Engineer: A loop phenylalanine, set between a proline and a glutamate, marks the site on our target, a bacterial response regulatory domain-containing protein. The binder is a nanobody.

The target sequence is: MKTILIVEDERAIAALLSTVLEDEGYRVVMATNGREGLTRLAESLPNLILCDVMMPLLDGIEMCRTLQTNPAYRSVPIVLMTAARRSFSRDHCNYATVLYKPFELDRLLETVAHLIGGTDS

The starting nanobody is: EVQLVESGGGVVQPGRSLRLSCAASGFTIRYSYMHWVRQAPGKGLEWIGYIRTKGRTDYNPSLKSLVTISRDDSTNTLYLQMNSLRAEDTAIYYCAKVYIIIGSYGGRAGLAYWGKGTLVTVSS

A model of the two together, with the target as the first chain:
């Protein structure tokens, strides 16, 4: 069973994504900000991180940068969610892909399946 | 462009079985939530069930024992198997792509794409 960490401060989005991903057969761990996300990662390593960019306390880019400094986490794909349509420097975050809001839930599900459905990470 | 075309309807005797098809184009049904819905004469829409990306299904409890939803990813086609048909199963049957849009403040039910429907008439 593959595990997904969702880092999302908007409760309605977090609940929706958790319900849908659990129904698709994933185990879901939730965090409401980047700092809590790092805490959950120290507890157990997920197969994928789904992370909102704009969050209070520690935003998604800063969380991603922090993860890049630790070899234990470098193999875990990170998918960013953001309303901002701008390029992100590779020096900030080595993310697997970005989902630009608004997006269809289908695109999220397809992205997750492609990244961890056939990957040995 | 998303298109959905239902087929396989017709007149069928009570107690018989029937399989409906929904040919999809403009998207890949494997990664979509696909639904079957019906509308009996003079009635509102009745949800039958849906199929998810890994083939998991969920059904209207009142119909669960009578229907099976499946799909063929290689032909991008959705199916509805109906068994032990009754007169009250007479309806126009639609397949639908209903999806959720994730925005800044939450998810919203997204645009629904509907086929034109296929008529099933159950009569002796």
């Amino acid at each position: 069973m593959k595990t997904i960490l969702i880092v999302e401060d908007e409760r309605a989005i977090a609940a929706l994504l958790s319900t849908v991903l659990e129904d698709e057969g994933y185990r879901v761990v939730m965090a409401t900000n980047g700092r809590e996300g790092l805490t959950r990662l120290a507890e157990s390593l997920p197969n994928l991180i789904l992370c909102d960019v704009m969050m209070p306390l520690l935003d998604g880019i800063e969380m991603c940068r922090t993860l890049q400094t630790n070899p234990a986490y470098r193999s875990v794909p990170i998918v960013l969610m953001t309303a901002a349509r701008r390029s992100f420097s590779r020096d900030h975050c080595n993310y697997a892909t970005v989902l630009y809001k608004p997006f269809e839930l289908d695109r999220l599900l397809e992205t997750v399946a492609h990244l961890i459905g056939g990957t040995d990470s | 462009e998303v298109q959905l075309v239902e087929s396989g309807g017709g007149v069928v005797q009570p107690g018989r079985s029937l399989r409906l098809s929904c040919a999809a184009s403009g998207f890949t049904i494997r990664y979509s939530y696909m639904h079957w819905v019906r509308q009996a004469p003079g009635k509102g829409l009745e949800w039958i069930g849906y199929i998810r990306t890994k083939g998991r299904t969920d059904y209207n409890p009142s119909l669960k024992s009578l229907v099976t939803i499946s799909r063929d990813d290689s032909t991008n086609t959705l199916y509805l198997q109906m068994n032990s048909l009754r007169a009250e199963d007479t309806a126009i049957y639609y397949c639908a792509k209903v999806y959720i849009i994730i925005g800044s403040y939450g998810g919203r039910a997204g645009l629904a794409y509907w086929g034109k429907g296929t008529l099933v008439t159950v009569s002796s």

Analyst: The structures and binding outcomes are all predictions, with no affinity measurements behind them. Numbering runs sequentially along each chain, rather than by an antibody scheme. Each mutant is built from and compared with the reference, the best design so far.

Engineer: What does K54G do? In CDR2, the lysine rests against target E24 and hydrogen-bonds to it through the backbone.

Analyst: It is predicted to stabilize the complex and becomes the reference. Glycine keeps the backbone bond. Binder R30 gains a salt bridge to target E24, and binder Y31 meets target E24 and D106, though binder K97 loses its bridge to target E104. Removing the side chain may let CDR1 settle closer.

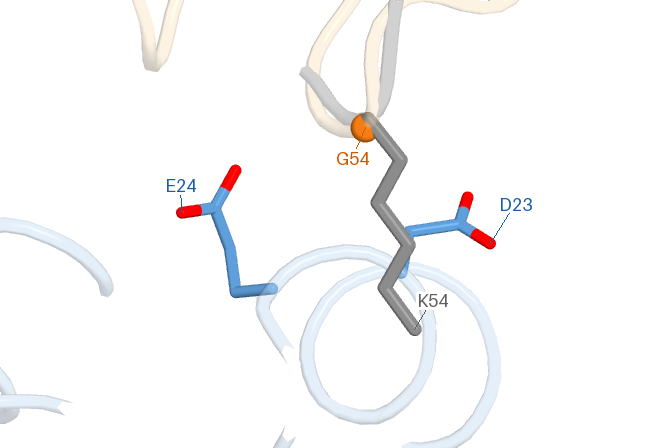
K54G near target D23 and E24, with the old binder laid onto the new pose, the old side chain gray, the new residue orange and target residues blue. Throughout, dashed lines are the polar contacts of just the one model drawn; only those that persist from model to model count as bonds in the text.

Engineer: And R30G+Y31D in CDR1? The arginine pairs with target E24, and the tyrosine lies against target E24, D106, L109 and E110.

Analyst: The modelled interaction gets far weaker, and the nanobody has no reliable placement. Losing a positive charge and a ring while adding an acid probably suits this acidic patch poorly, though the two effects cannot be separated.

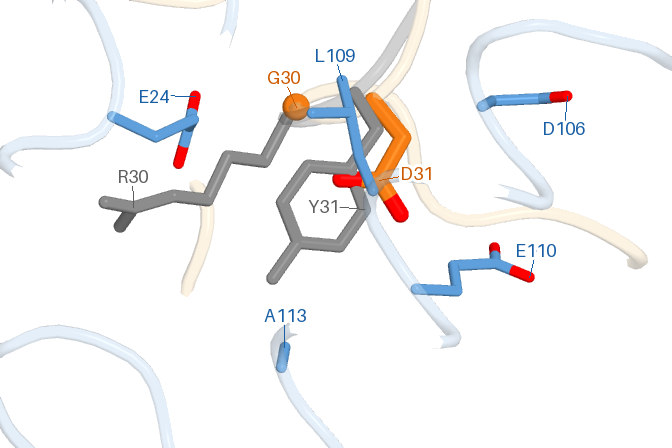
R30G+Y31D laid onto the earlier pose, near target E24, D106, L109 and E110.

Engineer: What about Y31F+G107Y? The tyrosine has those same neighbors, while the CDR3 glycine only grazes target L16.

Analyst: The pair is expected to enhance affinity, and both are carried forward. F31 leaves target E24, keeps D106, L109 and E110, and reaches A113. Y107 lies against target A12 and L16. Covering more nonpolar helix surface is a plausible reason, with the credit unassigned.

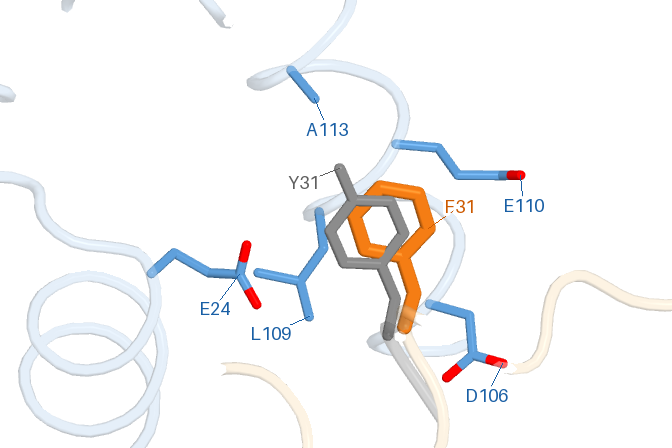
Y31F among target E24, D106, L109, E110 and A113.

Engineer: How does F31I+T53L fare? The ring covers that patch around target L109, and the CDR2 threonine contacts target V20 and L109 while hydrogen-bonding to E24.

Analyst: It is predicted to diminish binding, so the reference stays. Both new side chains make only faint contact, and leucine cannot supply the hydroxyl's bond. Binder R52 also loses its salt bridge to target D23, and binder G54 its bond to target E24. Hydrophobicity alone seems insufficient here.

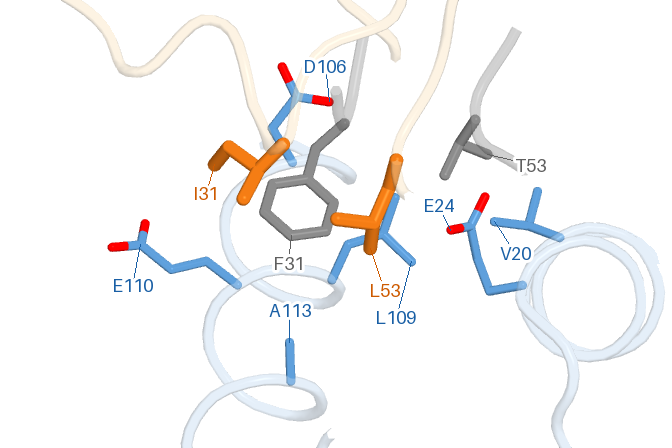
F31I+T53L near target V20, E24, D106, L109 and E110.

Engineer: And I100R+I102Y in CDR3? I100 sits against target L105, and I102 against target I13 and F103. They form backbone-to-backbone hydrogen bonds with L105 and F103, respectively.

Analyst: This is predicted to destabilize the complex severely, leaving no dependable binding arrangement. A charge or a bulkier ring on this nonpolar surface may disrupt the backbone pairing.

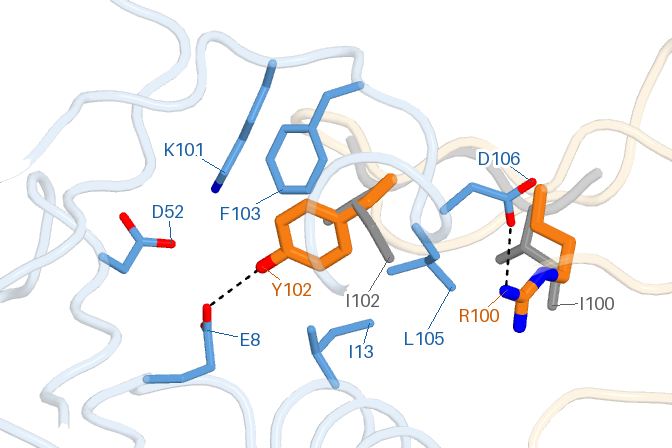
I100R+I102Y with target residues including I13, F103 and L105.

Engineer: What of I100Y+G106I? The isoleucine engages target L105, and the CDR3 glycine skims target E10 and I13.

Analyst: It is predicted to be strongly deleterious. Yet Y100 keeps the bond and contact with target L105, and I106 still brushes target I13, so the contacts do not explain the loss.

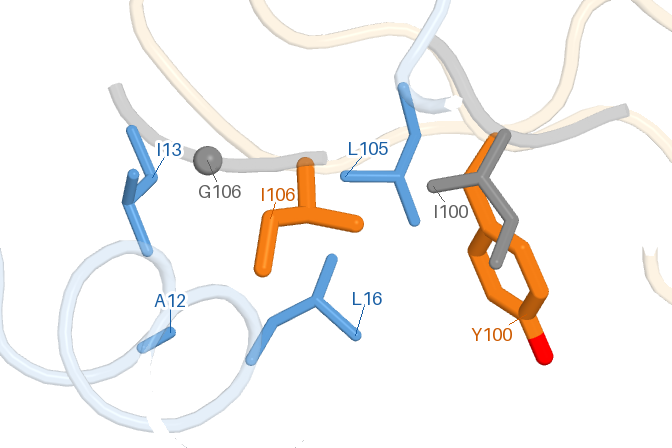
I100Y+G106I beside target A12, I13, L16 and L105.

Engineer: And T53Q+I102Y+Y105D? The threonine bonds to target E24, the isoleucine meets target I13 and F103, and the CDR3 tyrosine lightly contacts target E10 and I13.

Analyst: This mutant is expected to reduce affinity greatly, and no trustworthy pose emerges. I102Y has now appeared in two such mutants, which suggests crowding but does not isolate it. The longer glutamine, or an aspartate near target E10, could also contribute.

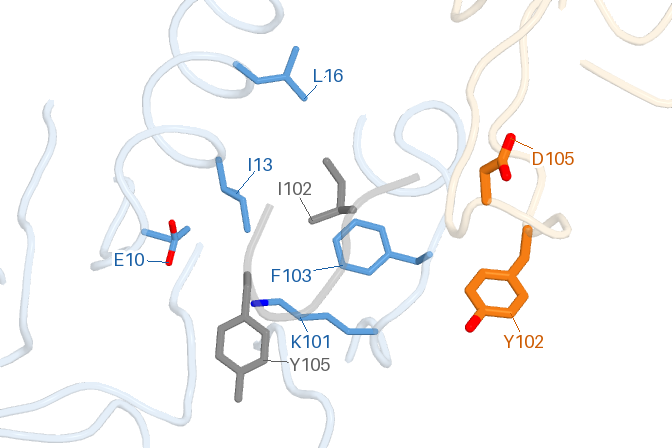
I102Y+Y105D laid onto the earlier pose, near target E10, I13 and F103.

Engineer: What happens with T53S+Y105N? Again, the threonine touches target V20, L109 and E24, and the tyrosine skims target E10 and I13.

Analyst: The modelled interaction gets stronger, making this the reference. S53 keeps the hydrogen bond to target E24 without the nonpolar contacts, and N105 just reaches target E10. A small hydroxyl side chain appears sufficient at binder position 53, although the contacts show no clear source of gain.

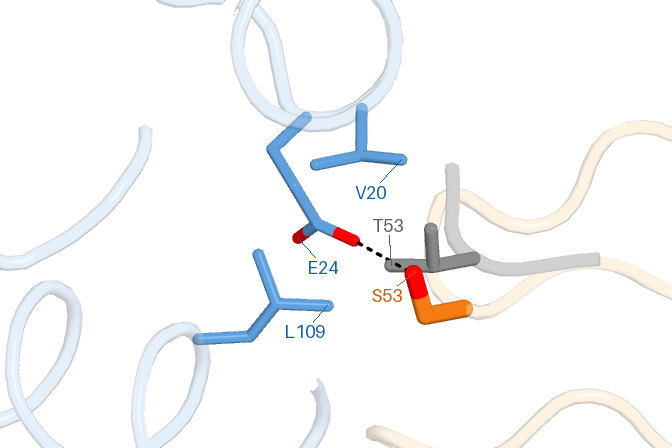
T53S beside target V20, E24 and L109.

Engineer: How about Y99K+G103S in CDR3? The tyrosine has marginal contact with target E104, as does the glycine with target I13 and K101.

Analyst: It is predicted to boost binding, and both replacements stay. Their own contacts remain light, but binder I102 now also nestles against target L16 and L105. The benefit may come indirectly, through how the loop sits.

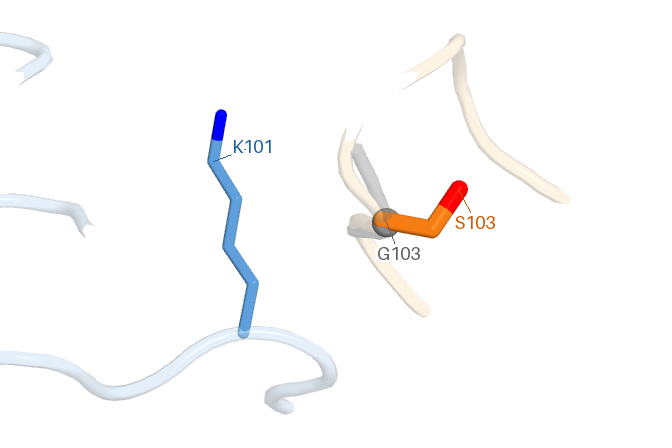
G103S near target K101.

Engineer: And V98M+K99E+N105Y, all in CDR3? The valine and lysine brush target E104, and the asparagine brushes target E10.

Analyst: The combination is predicted to be beneficial and becomes the reference. M98 and the restored Y105 remain peripheral, while E99 presses against target E104 despite their like charges. Closer contact might offset repulsion, but no single replacement can claim the gain.

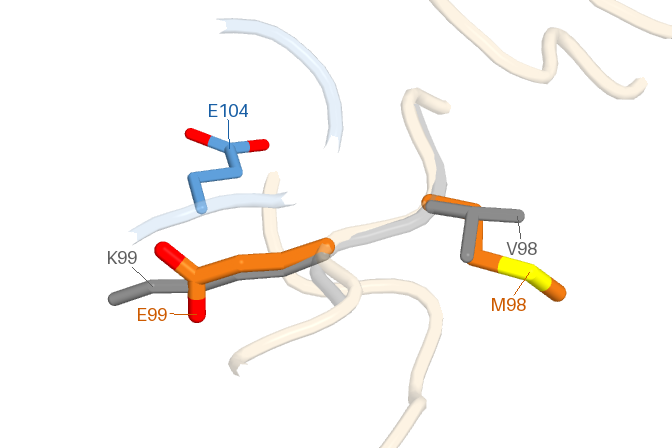
V98M+K99E near target E104.

Engineer: What does G106S do alone? The glycine lies at the edge of target E10 and I13.

Analyst: It is predicted to be neutral, so glycine stays. Serine only grazes target I13, suggesting room for a small side chain that adds little.

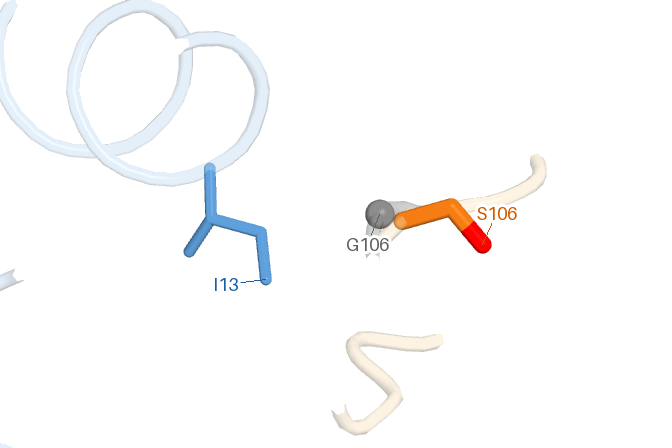
G106S beside target I13.

Engineer: And K97N+S104N in CDR3? In this reference the lysine forms salt bridges with target E104 and D106, and the serine skims target I13, A83 and K101.

Analyst: The pair is predicted to diminish binding sharply. N97 has no lasting contact with the target, whereas N104 keeps the same light ones. Binder I101 gains contact with target P102, but the lost salt bridges probably outweigh it.

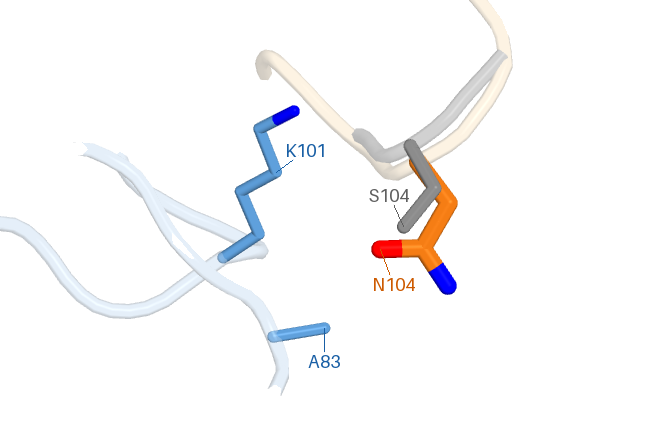
S104N near target A83 and K101.

Engineer: What about R52E+K97S? The CDR2 arginine pairs with target D23, and the lysine with target E104 and D106.

Analyst: The modelled interaction gets much weaker. E52 puts a negative charge beside target D23, and S97 makes no steady contact. Both replacements remove a positive partner from the target's acids, which is the likely cause, though their shares are unknown.

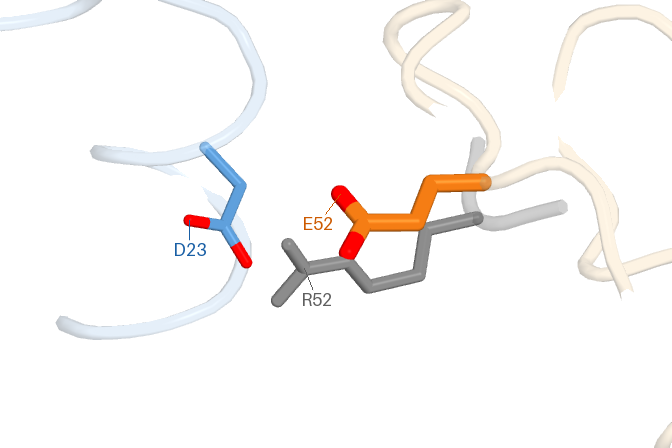
R52E beside target D23.

Engineer: How does Y107F fare? The tyrosine lies against target A12 and L16.

Analyst: It is expected to leave affinity about the same, and the reference keeps tyrosine. Phenylalanine covers the same residues, so the ring apparently makes this contact without needing the hydroxyl.

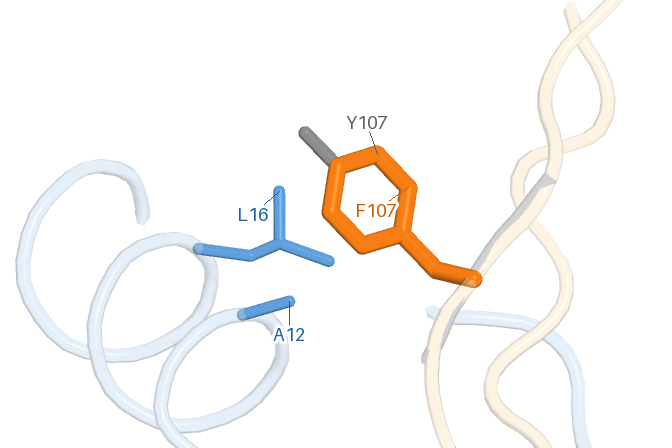
Y107F beside target A12 and L16.

Engineer: And R52D+S103G? The arginine bridges to target D23, and the serine brushes target I13 and K101.

Analyst: This is predicted to destabilize the complex. D52 faces the like charge of target D23, while G103 adds a faint contact with target P102. Binder R56 gains contact with target D23 and a hydrogen bond to its backbone, seemingly too little to offset the charge reversal. Undoing the serine may matter too.

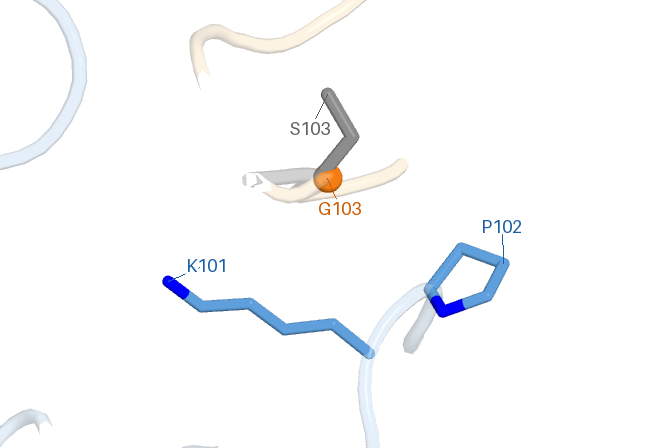
S103G near target K101 and P102.

Engineer: What of R30Y+E99R? The arginine pairs with target E24, and the glutamate sits against target E104.

Analyst: It is expected to reduce affinity. Y30 hardly reaches target E24, although R99 forms a salt bridge with target E104. The bridge lost may be worth more than the one gained, or arginine may fit binder position 99 less well than its charge suggests.

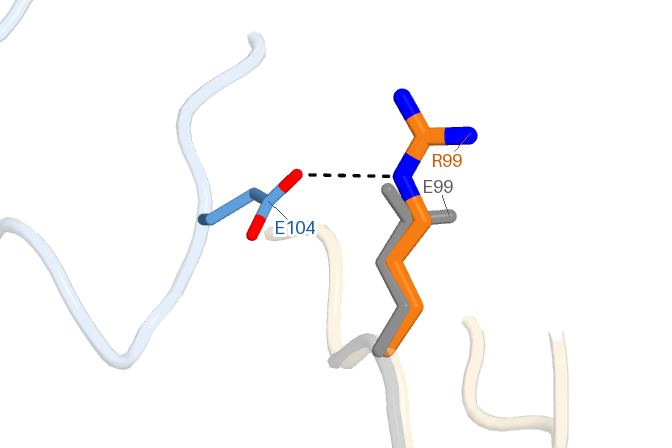
E99R beside target E104.

Engineer: And I102V+S104E? The isoleucine contacts target I13, L16, F103 and L105, and the serine skims target I13, A83 and K101.

Analyst: The modelled interaction is essentially unchanged, so neither is kept. V102 retains target I13 and F103, including the backbone bond, but loses L16 and L105. E104 settles against target A83. Both effects may be small, or they may cancel.

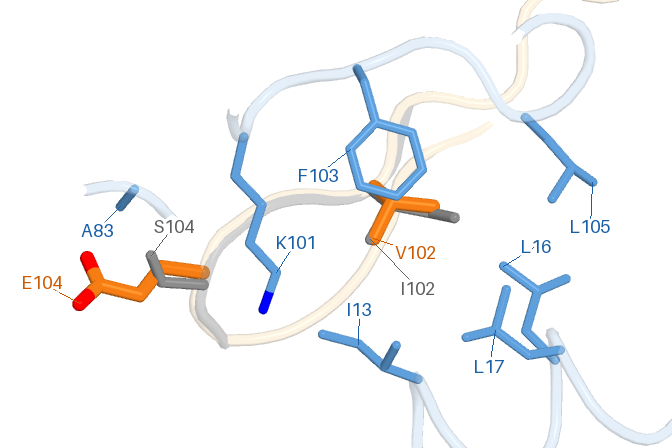
I102V+S104E among target I13, L16, A83, K101, F103 and L105.

Engineer: How about R30N+Y33I+E99N? The arginine bridges to target E24, the CDR1 tyrosine grazes target V20 and D23, and the glutamate meets target E104.

Analyst: It is predicted to be deleterious. N30 only brushes target E24, I33 has no persistent contact, and N99 stays against target E104. Losing the arginine's bridge would fit the other mutants at binder position 30, though none changes it alone.

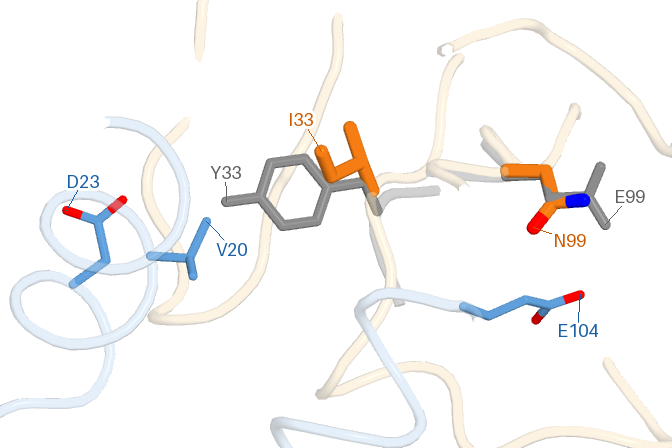
Y33I+E99N near target V20, D23 and E104.

Engineer: Which design comes out best overall?

Analyst: The one carrying Y31F+T53S+K54G+V98M+Y99E+G103S+G107Y, whose modelled interaction is far stronger than the start's, with a confidently predicted interface.

Its sequence is: EVQLVESGGGVVQPGRSLRLSCAASGFTIRFSYMHWVRQAPGKGLEWIGYIRSGGRTDYNPSLKSLVTISRDDSTNTLYLQMNSLRAEDTAIYYCAKMEIIISSYGYRAGLAYWGKGTLVTVSS

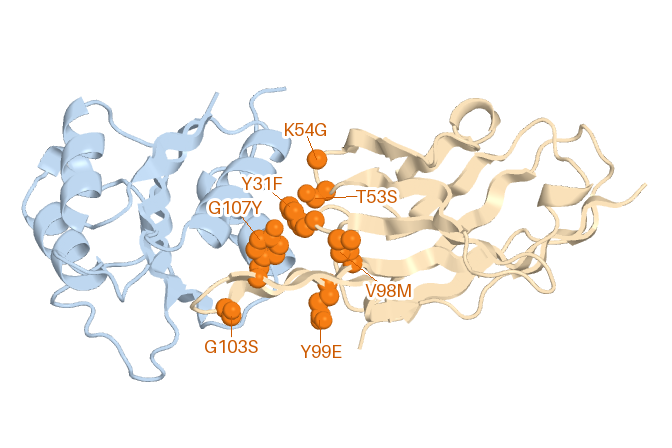
The whole final complex, with the target pale blue, the binder pale orange and side chains that differ from the start as orange spheres.

Engineer: So what does this target want from a binder?

Analyst: The predictions favor positive side chains facing its acids: binder R30 at target E24, binder R52 and R56 at target D23, and binder K97 at target E104 and D106. Small residues supply hydrogen bonds, from binder S32 to target D106, and from binder S53 and the G54 backbone to target E24.

They also favor aliphatic side chains at binder positions 100 and 102, where CDR3 pairs its backbone with target L105 and F103. Aromatic rings suit the helices, with binder F31 over target L109, E110 and A113, and tyrosine or phenylalanine at binder position 107 over target A12 and L16.

The predictions disfavor mutants that remove or reverse the binder's positive charges at 30, 52 or 97, lose the ring at 31, or add bulk at 53, 100 or 102. Those warnings rest on combined replacements, so they are firmer as a pattern than for any single position.